# Mutating an antibody Fv against an ASCH domain-containing protein

The target, an ASCH domain-containing protein from the TACK group: MKVLKFKGKYKSWIISGRKRSTIRMETSLNPGDLVYLEAGEERIGEAIIREVRELSLGEIDDDLAREDGFQSVDDLIDELISIYGDEIFNRRLKLIRFDLIGRD

The starting Fv: VH: QVQLVQSGAEVKKPGSSVKVSCKASGYILAIIRIEWVRQAPGQGLEWMGIIRLYLGSTDYNQRFKGRVTITADESTSTAYMELSSLRSEDTAVYYCARKINKKGKKDKLWGQGTLVTVSS VL: DIVMTQTPLSLSVTPGQPASISCRSSQSLDDPFFNIKLHWYLQKPGQSPQLLIYEASNHASGVPDRFSGSGSGTDFTLKISRVEAEDVGVYYCMQTFSKPPTFGQGTKLEIK

Folding the sequences together gives this model.
């Protein structure tokens, strides 16, 4: 079973339902995949991948940012720059939506 | 190390326009999102609008709608704010600003301000 | 627009004494998931504004521990546990909860 890893600070966001998606540079995940979610060095539980699609930065609005756990587009963009650097402006990204179905 | 440097003070007549520049030292990140705030002499702060290059969008405070235009030139790392149909009450210091992260904490980088005086 | 009302508008403090500034919003800034979009700025004489507290209680970079922010709903407070000479200036609260962002009218802090 594949593991989808997150920063440790996102553990509580994922558990509470605040964070229900992630934005990555690349992914091999497909809708329907069963994965383990891990934040920092801690396992959260199992999730089902609901959706995987290409994402350009211009498509991001406040609703998408909130689903990703951020209050605004500006907060989300700042985090993406922190993680991936300026490269995000030269590429299309991947939006991965998931449902937490079991806790460890 | 990143700075926002604004254009110099201007004196304008009522009914004219002013265009204030805000040049960022550095890169695309410095102008990716620029806000404009003004302050009349002896008064408080007033938010005017924002440009978000990553969205290709601008948002304006409705009290300025129709008079404010915010633009940017990526090649020169410069944002601009243009205010048209100037009135005496538009006399103010105009600031550009950008949200930043510093050592894991949020912060805001401000330009030095540009005094625009509107007088007949 | 959300109206932000600060009290007092002016404050004169002896060095080493505490200070407290109140900010009231015309509607609640609470959110079930997200931090409160209420921020505090200091504008020192002759300077651009600087961010002091973000999201009600978090320090911006380099802000001394003697500053603290608190509050929820419509009522917010900035406290300075011991005022120092470099704290003089005008303090503004600002909400970014609803468009357009709006500031309070400012509180001028002076040394007695």
């Amino acid at each position: 079973m594949k593991v989808l890893k997150f920063k440790g600070k996102y553990k509580s966001w994922i558990i509470s339902g605040r964070k229900r998606s992630t934005i990555r540079m690349e992914t091999s995940l497909n809708p329907g995949d069963l994965v383990y979610l891990e934040a920092g060095e801690e396992r959260i539980g199992e999730a089902i991948i609901r959706e995987v699609r290409e994402l350009s930065l211009g498509e991001i609005d406040d609703d998408l940012a909130r689903e990703d756990g951020f209050q605004s587009v500006d907060d989300l963009i700042d985090e993406l720059i922190s993680i991936y650097g300026d490269e995000i402006f030269n590429r299309r990204l991947k939006l991965i939506r998931f449902d937490l179905i079991g806790r460890d | 190390q990143v700075q926002l440097v604004q254009s110099g003070a201007e004196v304008k007549k009522p009914g004219s326009s002013v265009k204030v520049s805000c040049k960022a030292s550095g890169y695309i990140l410095a102008i990716i999102r620029i806000e404009w705030v003004r302050q009349a002499p002896g008064q408080g702060l007033e938010w005017m609008g924002i440009i978000r290059l990553y969205l290709g969008s601008t948002d304006y405070n409705q009290r300025f709608k129709g008079r404010v235009t915010i633009t940017a030139d990526e090649s020169t790392s410069t944002a601009y704010m243009e205010l048209s149909s100037l009135r005496s009450e538009d006399t103010a210091v105009y600031y550009c600003a950008r949200k930043i992260n510093k050592k894991g904490k949020k912060d805001k980088l401000w330009g030095q301000g540009t005094l625009v005086t509107v007088s007949s | 627009d959300i109206v932000m009302t600060q009290t007092p508008l002016s404050l004169s403090v002896t060095p080493g004494q505490p200070a407290s500034i109140s900010c009231r919003s015309s509607q609640s800034l609470d959110d079930p998931f997200f931090n409160i979009k209420l921020h505090w700025y200091l504008q020192k004489p002759g300077q651009s504004p600087q961010l002091l507290i973000y999201e009600a209680s978090n320090h911006a970079s380099g802000v001394p521990d003697r500053f603290s922010g608190s509050g929820s709903g419509t009522d917010f407070t900035l406290k300075i546990s011991r005022v120092e000479a470099e704290d003089v200036g005008v303090y503004y609260c600002m909400q970014t909860f609803s468009k357009p962002p709006t500031f309070g009218q400012g509180t001028k802090l002076e040394i007695k």

Binder residues are labelled HC (heavy chain) or LC (light chain), and unlabelled residues belong to the target. Numbering runs sequentially along each chain. Every structure and effect described here is computed rather than measured.

The site centers on an acidic helix bearing Asp74, Asp75 and Asp78, which the starting Fv meets with arginines and lysines. Val73, Ile77 and Phe89 offer hydrophobic surface to the HC, while Arg18, Phe70 and Gln71 face the LC.

## Variant 1: HC Arg33Gln, HC Leu55Gly, LC Asn35Tyr, LC Lys37Asn

This variant puts glutamine in place of HC Arg33, glycine in place of HC Leu55, tyrosine in place of LC Asn35 and asparagine in place of LC Lys37. The original arginine pairs with Asp74 and Asp78, and the lysine with Asp75. The leucine rests on Gly58 and Val73, and LC Asn35 grazes Gln71.

Taken together, the mutations appear to disfavor predicted binding. The complex cannot be modelled confidently, though lost charge pairing is a plausible cause.

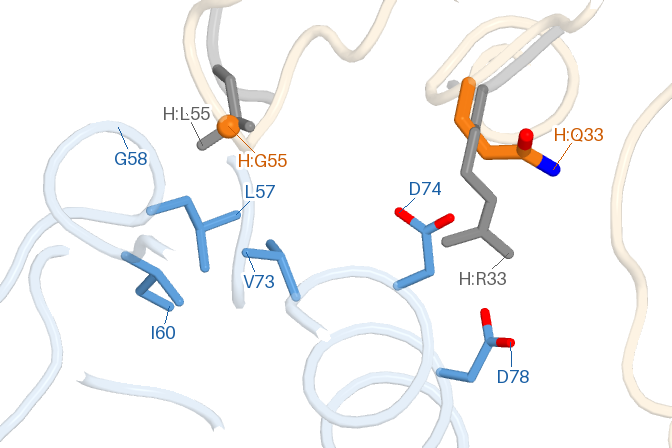
HC Arg33Gln and HC Leu55Gly near Val73, Asp74 and Asp78, with old side chains gray, new ones orange and target residues blue. Throughout, dashed lines are the polar contacts of just the one model drawn; only those that persist from model to model count as bonds in the text.

## Variant 2: HC Arg33Ser, HC Tyr54Ala, LC Phe34Val, LC Lys37Ile

Serine replaces HC Arg33 and isoleucine replaces LC Lys37, the same two salt-bridging residues. Alanine replaces HC Tyr54, which touches Val73, Asp74 and Ile77, and valine replaces LC Phe34, which lies against Arg18, Arg66, Phe70 and Gln71.

Compared with the starting design, the set produces far looser predicted binding. No reliable pose emerges, and the cost may come from the charges, the aromatic rings or both.

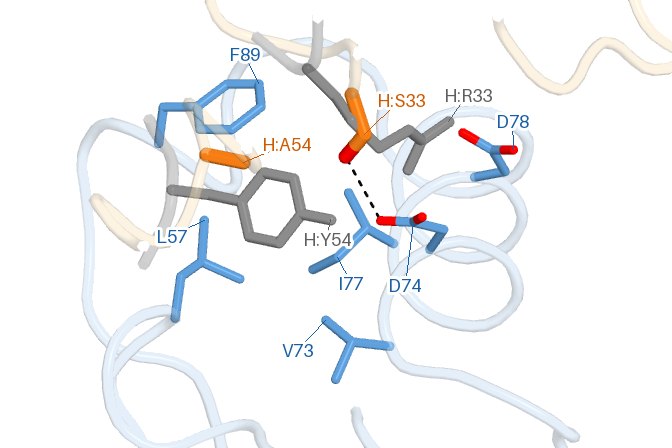
HC Tyr54Ala and HC Arg33Ser with Val73, Asp74, Ile77 and Asp78.

## Variant 3: LC Phe34Tyr

Tyrosine in place of LC Phe34 adds a hydroxyl to the ring beside Arg18, Arg66, Phe70 and Gln71.

Applied to the starting design, it is predicted to be roughly binding-neutral and is not kept. The ring retains the same neighbors, suggesting that the hydroxyl adds little.

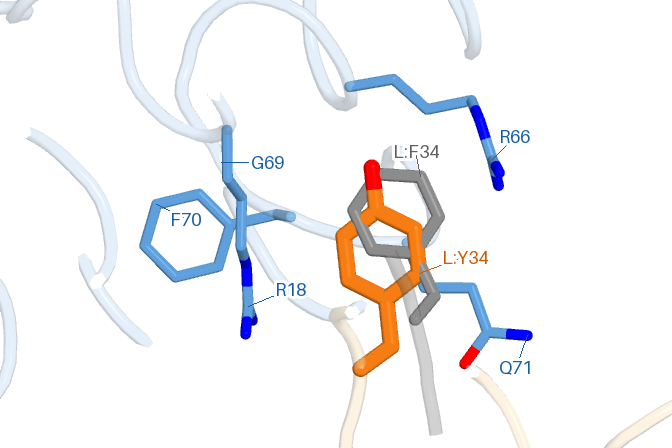
LC Phe34Tyr among Arg18, Arg66, Phe70 and Gln71.

## Variant 4: HC Arg52Tyr

Next comes tyrosine in place of HC Arg52, which forms a salt bridge with Asp74.

What this produces is weaker predicted binding. The binder's placement is uncertain, but a neutral ring probably cannot stand in for that charge pair.

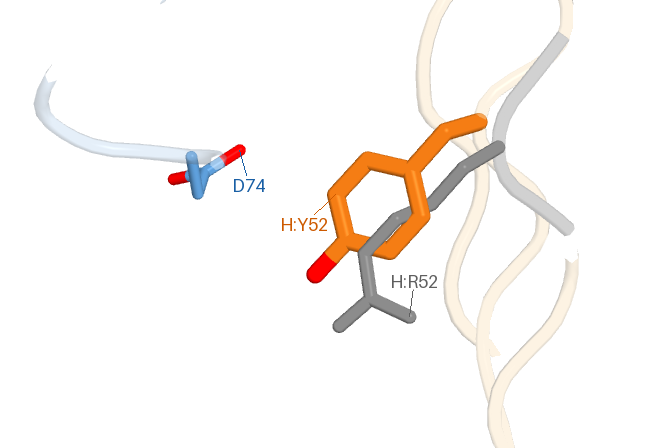
HC Arg52Tyr beside Asp74.

## Variant 5: HC Ile31Gly

Glycine in place of HC Ile31 removes a CDR-H1 side chain that has no consistent target contact.

Taken on its own, the mutation appears to favor predicted binding strongly, and this becomes the best design so far. The glycine skims Ile81, Asp86 and Phe89, and the binder repositions. HC Arg33, HC Arg52 and HC Leu55 gain contact with Ile77, Val73 and Ile60 respectively, while some packing against Phe89 is lost. Less bulk or greater backbone freedom may let the HC seat better.

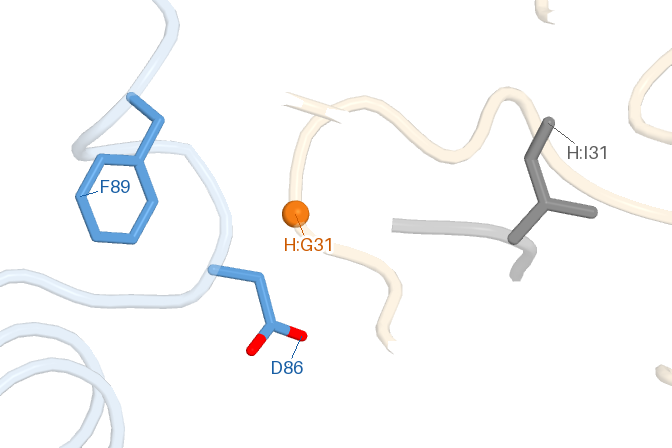
HC Ile31Gly near Asp86 and Phe89, with the old binder laid onto the new pose.

## Variant 6: HC Ala30Ile, HC Gly31Leu, HC Lys99Arg, LC Lys37Asp

Isoleucine replaces HC Ala30, which brushes Asn90, and leucine replaces the new HC Gly31. Arginine replaces HC Lys99, now paired with Asp78, and aspartate replaces LC Lys37, which bonds to Gln71 and Asp75.

Against the best design so far, these produce looser predicted binding. In a shifted pose, the isoleucine reaches Phe89 and the arginine bridges Asp75 and Asp78, but the leucine finds no steady partner and the aspartate holds only Gln71. Losing the glycine or the LC charge may outweigh the added contacts.

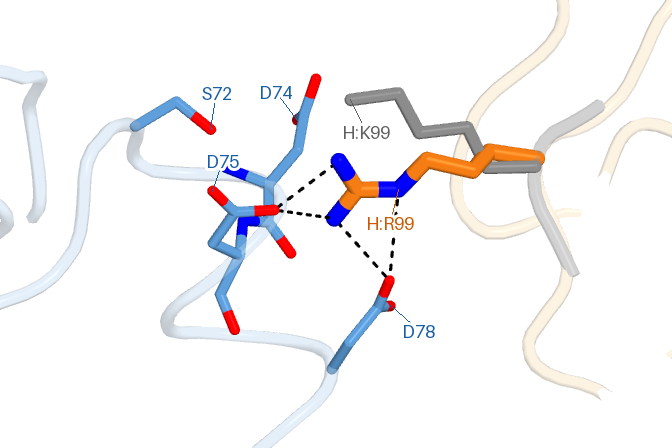
HC Lys99Arg near Asp74, Asp75 and Asp78, with the old binder laid onto the new pose.

## Variant 7: HC Asn101Arg

Arginine in place of HC Asn101 alters a CDR-H3 position with no lasting target contact.

The mutation is computed to be about binding-neutral and is set aside. The arginine also lacks a partner, so extra positive charge alone seems to offer little.

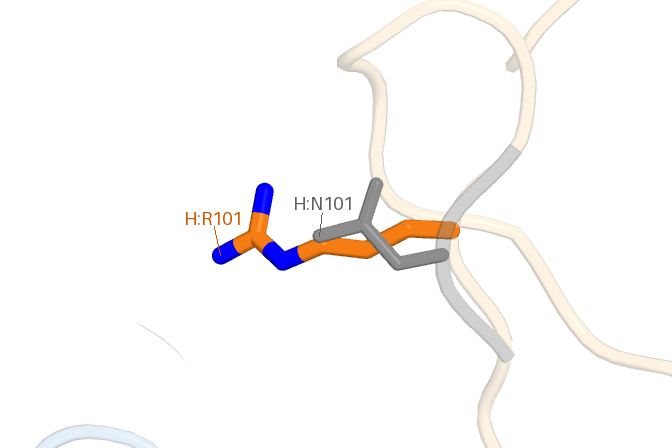
HC Asn101Arg, with no target residue near enough to draw.

## Variant 8: HC Ala30Ile, HC Gly31Ile, HC Arg52Lys, HC Lys99Arg

Isoleucines replace HC Ala30 and HC Gly31, both in light contact around Phe89 and Asn90. Lysine goes in place of HC Arg52, the partner of Asp74, and arginine in place of HC Lys99, the partner of Asp78.

What the combination produces is much weaker predicted binding, without a dependable pose. Charge is conserved, so CDR-H1 bulk or altered salt-bridge geometry may be responsible.

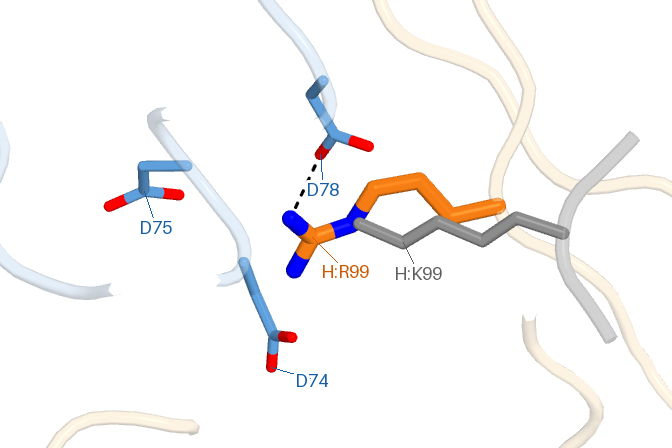
HC Lys99Arg with Asp74, Asp75 and Asp78.

## Variant 9: HC Gly31Leu, HC Leu55Gln, HC Lys99Arg, LC Lys37Glu

Leucine replaces HC Gly31 near Asp86, and glutamine replaces HC Leu55, which sits against Ile60 and Ile77. Arginine replaces HC Lys99 and glutamate replaces LC Lys37, the partners of Asp78 and Asp75.

Together, they appear to disfavor modelled binding. The pose moves, the glutamine hydrogen-bonds to the Ile60 backbone, and the arginine engages both aspartates. However, the glutamate lies near Asp75, where repulsion is likely, and the leucine again adds bulk without steady contact.

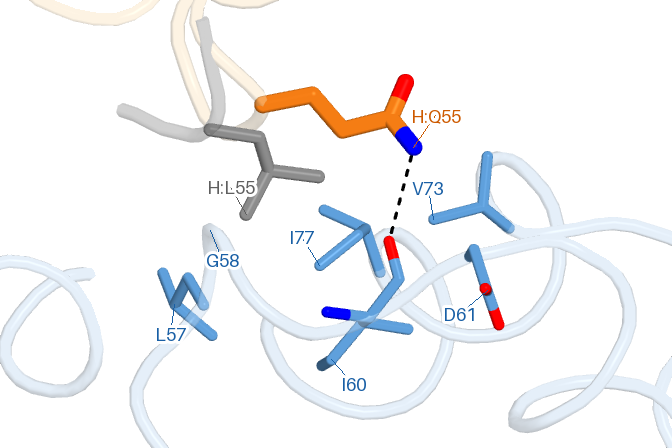
HC Leu55Gln with Ile60, Val73 and Ile77.

## Variant 10: HC Ser57Lys

Lysine in place of HC Ser57 lengthens a CDR-H2 residue that has no regular target partner.

Compared with the best design so far, it produces far looser predicted binding. The lysine bonds to the Gly58 backbone, while HC Arg33 loses Ile77 and the Asp74 backbone, and HC Arg52 loses Val73. The peripheral bond may come at the expense of central contacts.

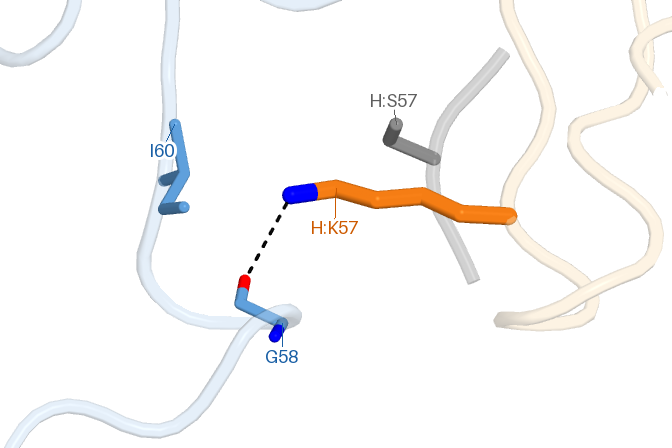
HC Ser57Lys beside Gly58 and Ile60.

## Variant 11: HC Leu29Ser, HC Ala30Ser, HC Leu55Ile, HC Asn101Arg

Serines replace HC Leu29, now without steady contact, and HC Ala30, which grazes Asn90. Isoleucine replaces HC Leu55 against Ile60 and Ile77, and arginine replaces the unengaged HC Asn101.

Applied to the best design so far, the set favors predicted binding, and all four mutations carry forward. HC Ser29 touches Asp86, HC Ser30 hydrogen-bonds along the backbone from Asp86 to Phe89, and HC Ile55 adds contact with Phe89. HC Arg101 remains unengaged. The backbone bonds are a plausible explanation, though this variant cannot apportion credit.

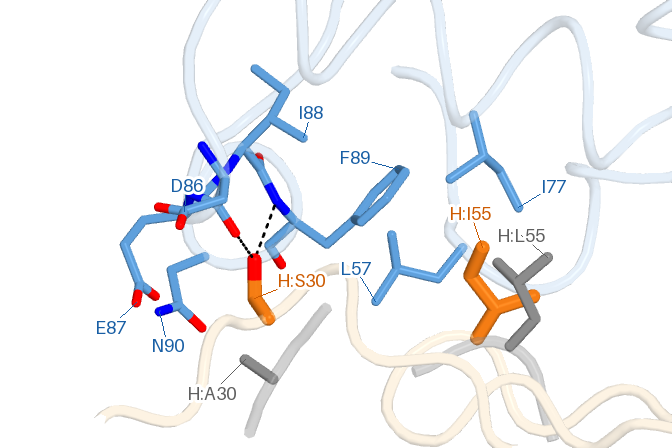
HC Ala30Ser and HC Leu55Ile with Ile77 and the stretch from Asp86 to Asn90.

## Variant 12: LC Lys37Glu

Glutamate in place of LC Lys37 reverses the charge of a residue bonded to Gln71 and Asp75.

What it produces is much weaker predicted binding. No trustworthy pose results, but attraction to Asp75 presumably turns into repulsion.

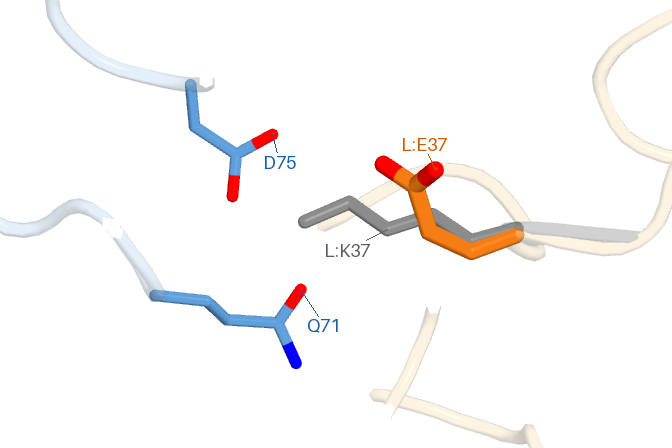
LC Lys37Glu near Gln71 and Asp75, with the variant laid onto the earlier pose.

## Variant 13: LC Lys37Arg

Arginine in place of LC Lys37 offers Gln71 and Asp75 the same charge on a larger group.

Taken on its own, it appears to disfavor predicted binding strongly. The arginine pairs with Asp62 instead of Asp75 and approaches the positive Arg66. The binder shifts, and HC Tyr27 and HC Ser29 lose their packing against Asp86. Shape therefore seems to matter alongside charge.

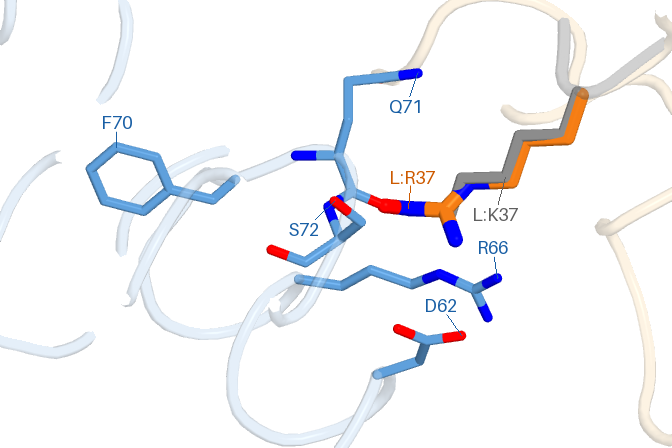
LC Lys37Arg near Asp62, Arg66 and Gln71, with the old binder laid onto the new pose.

## Variant 14: HC Ser30Leu

Leucine goes in place of HC Ser30, which bonds to the backbone from Asp86 to Phe89.

Relative to the best design so far, it produces far looser computed binding. The leucine makes no stable contact, and neighboring residues lose contacts with Asp86 and Glu87. A bulky group without a hydroxyl probably cannot nestle against this backbone.

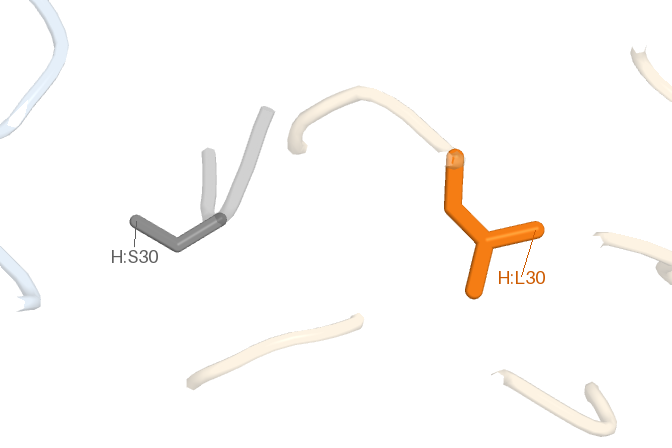
HC Ser30Leu, with the old binder laid onto the new pose and no target residue near enough to draw.

## Variant 15: HC Ser30Asn

Asparagine in place of HC Ser30 presents an amide to the same backbone stretch.

Applied to the best design so far, it disfavors predicted binding. The asparagine bonds to Asn90 instead, suggesting that polarity without serine's small size is insufficient.

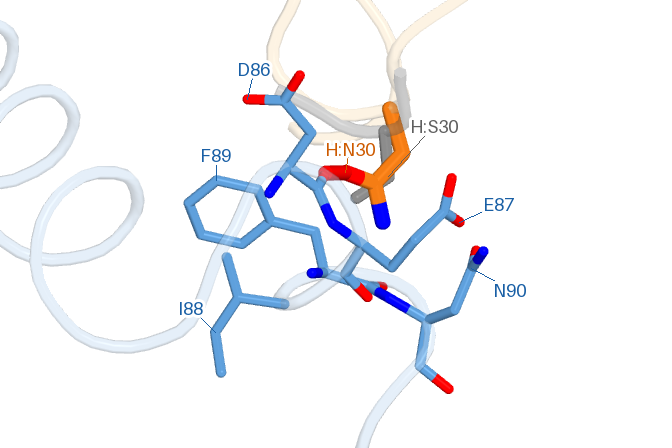
HC Ser30Asn with the stretch from Asp86 to Asn90.

## What this target wants

The best design overall is variant 11, which carries HC Ser29, HC Ser30, HC Gly31, HC Ile55 and HC Arg101. It is predicted to bind far better than the start, with moderate confidence in the modelled interface.

Its sequence: VH: QVQLVQSGAEVKKPGSSVKVSCKASGYISSGIRIEWVRQAPGQGLEWMGIIRLYIGSTDYNQRFKGRVTITADESTSTAYMELSSLRSEDTAVYYCARKIRKKGKKDKLWGQGTLVTVSS VL: DIVMTQTPLSLSVTPGQPASISCRSSQSLDDPFFNIKLHWYLQKPGQSPQLLIYEASNHASGVPDRFSGSGSGTDFTLKISRVEAEDVGVYYCMQTFSKPPTFGQGTKLEIK

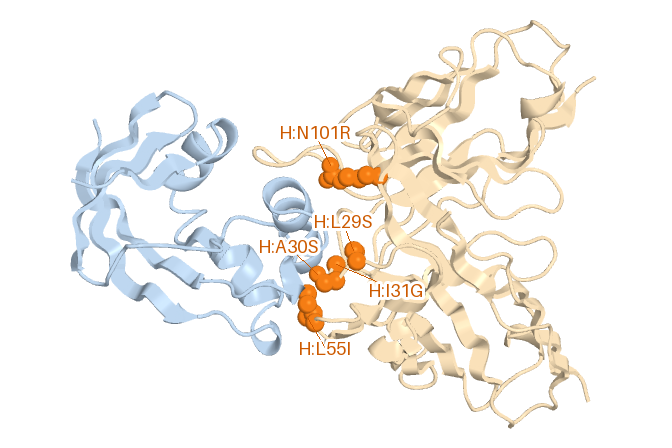
The final complex, with the target pale blue, the binder pale orange and side chains that differ from the start as orange spheres.

The predictions favor precisely placed positive charges along the acidic helix: HC Arg33 and HC Arg52 at Asp74, HC Arg33 and HC Lys99 at Asp78, and LC Lys37 at Asp75. They also favor small CDR-H1 residues, with HC Ser30 and HC Gly31 meeting the backbone around Asp86. Hydrophobic contacts complete the interface, with HC Ile55 against Ile60, Ile77 and Phe89, and LC Phe33 and LC Phe34 around Trp13 and Arg18. Tyrosine serves about equally in place of LC Phe34 in the starting design.

The predictions argue against enlarging HC Ser30 or HC Gly31, putting tyrosine in place of HC Arg52 or lysine in place of HC Ser57, and replacing LC Lys37, even with arginine.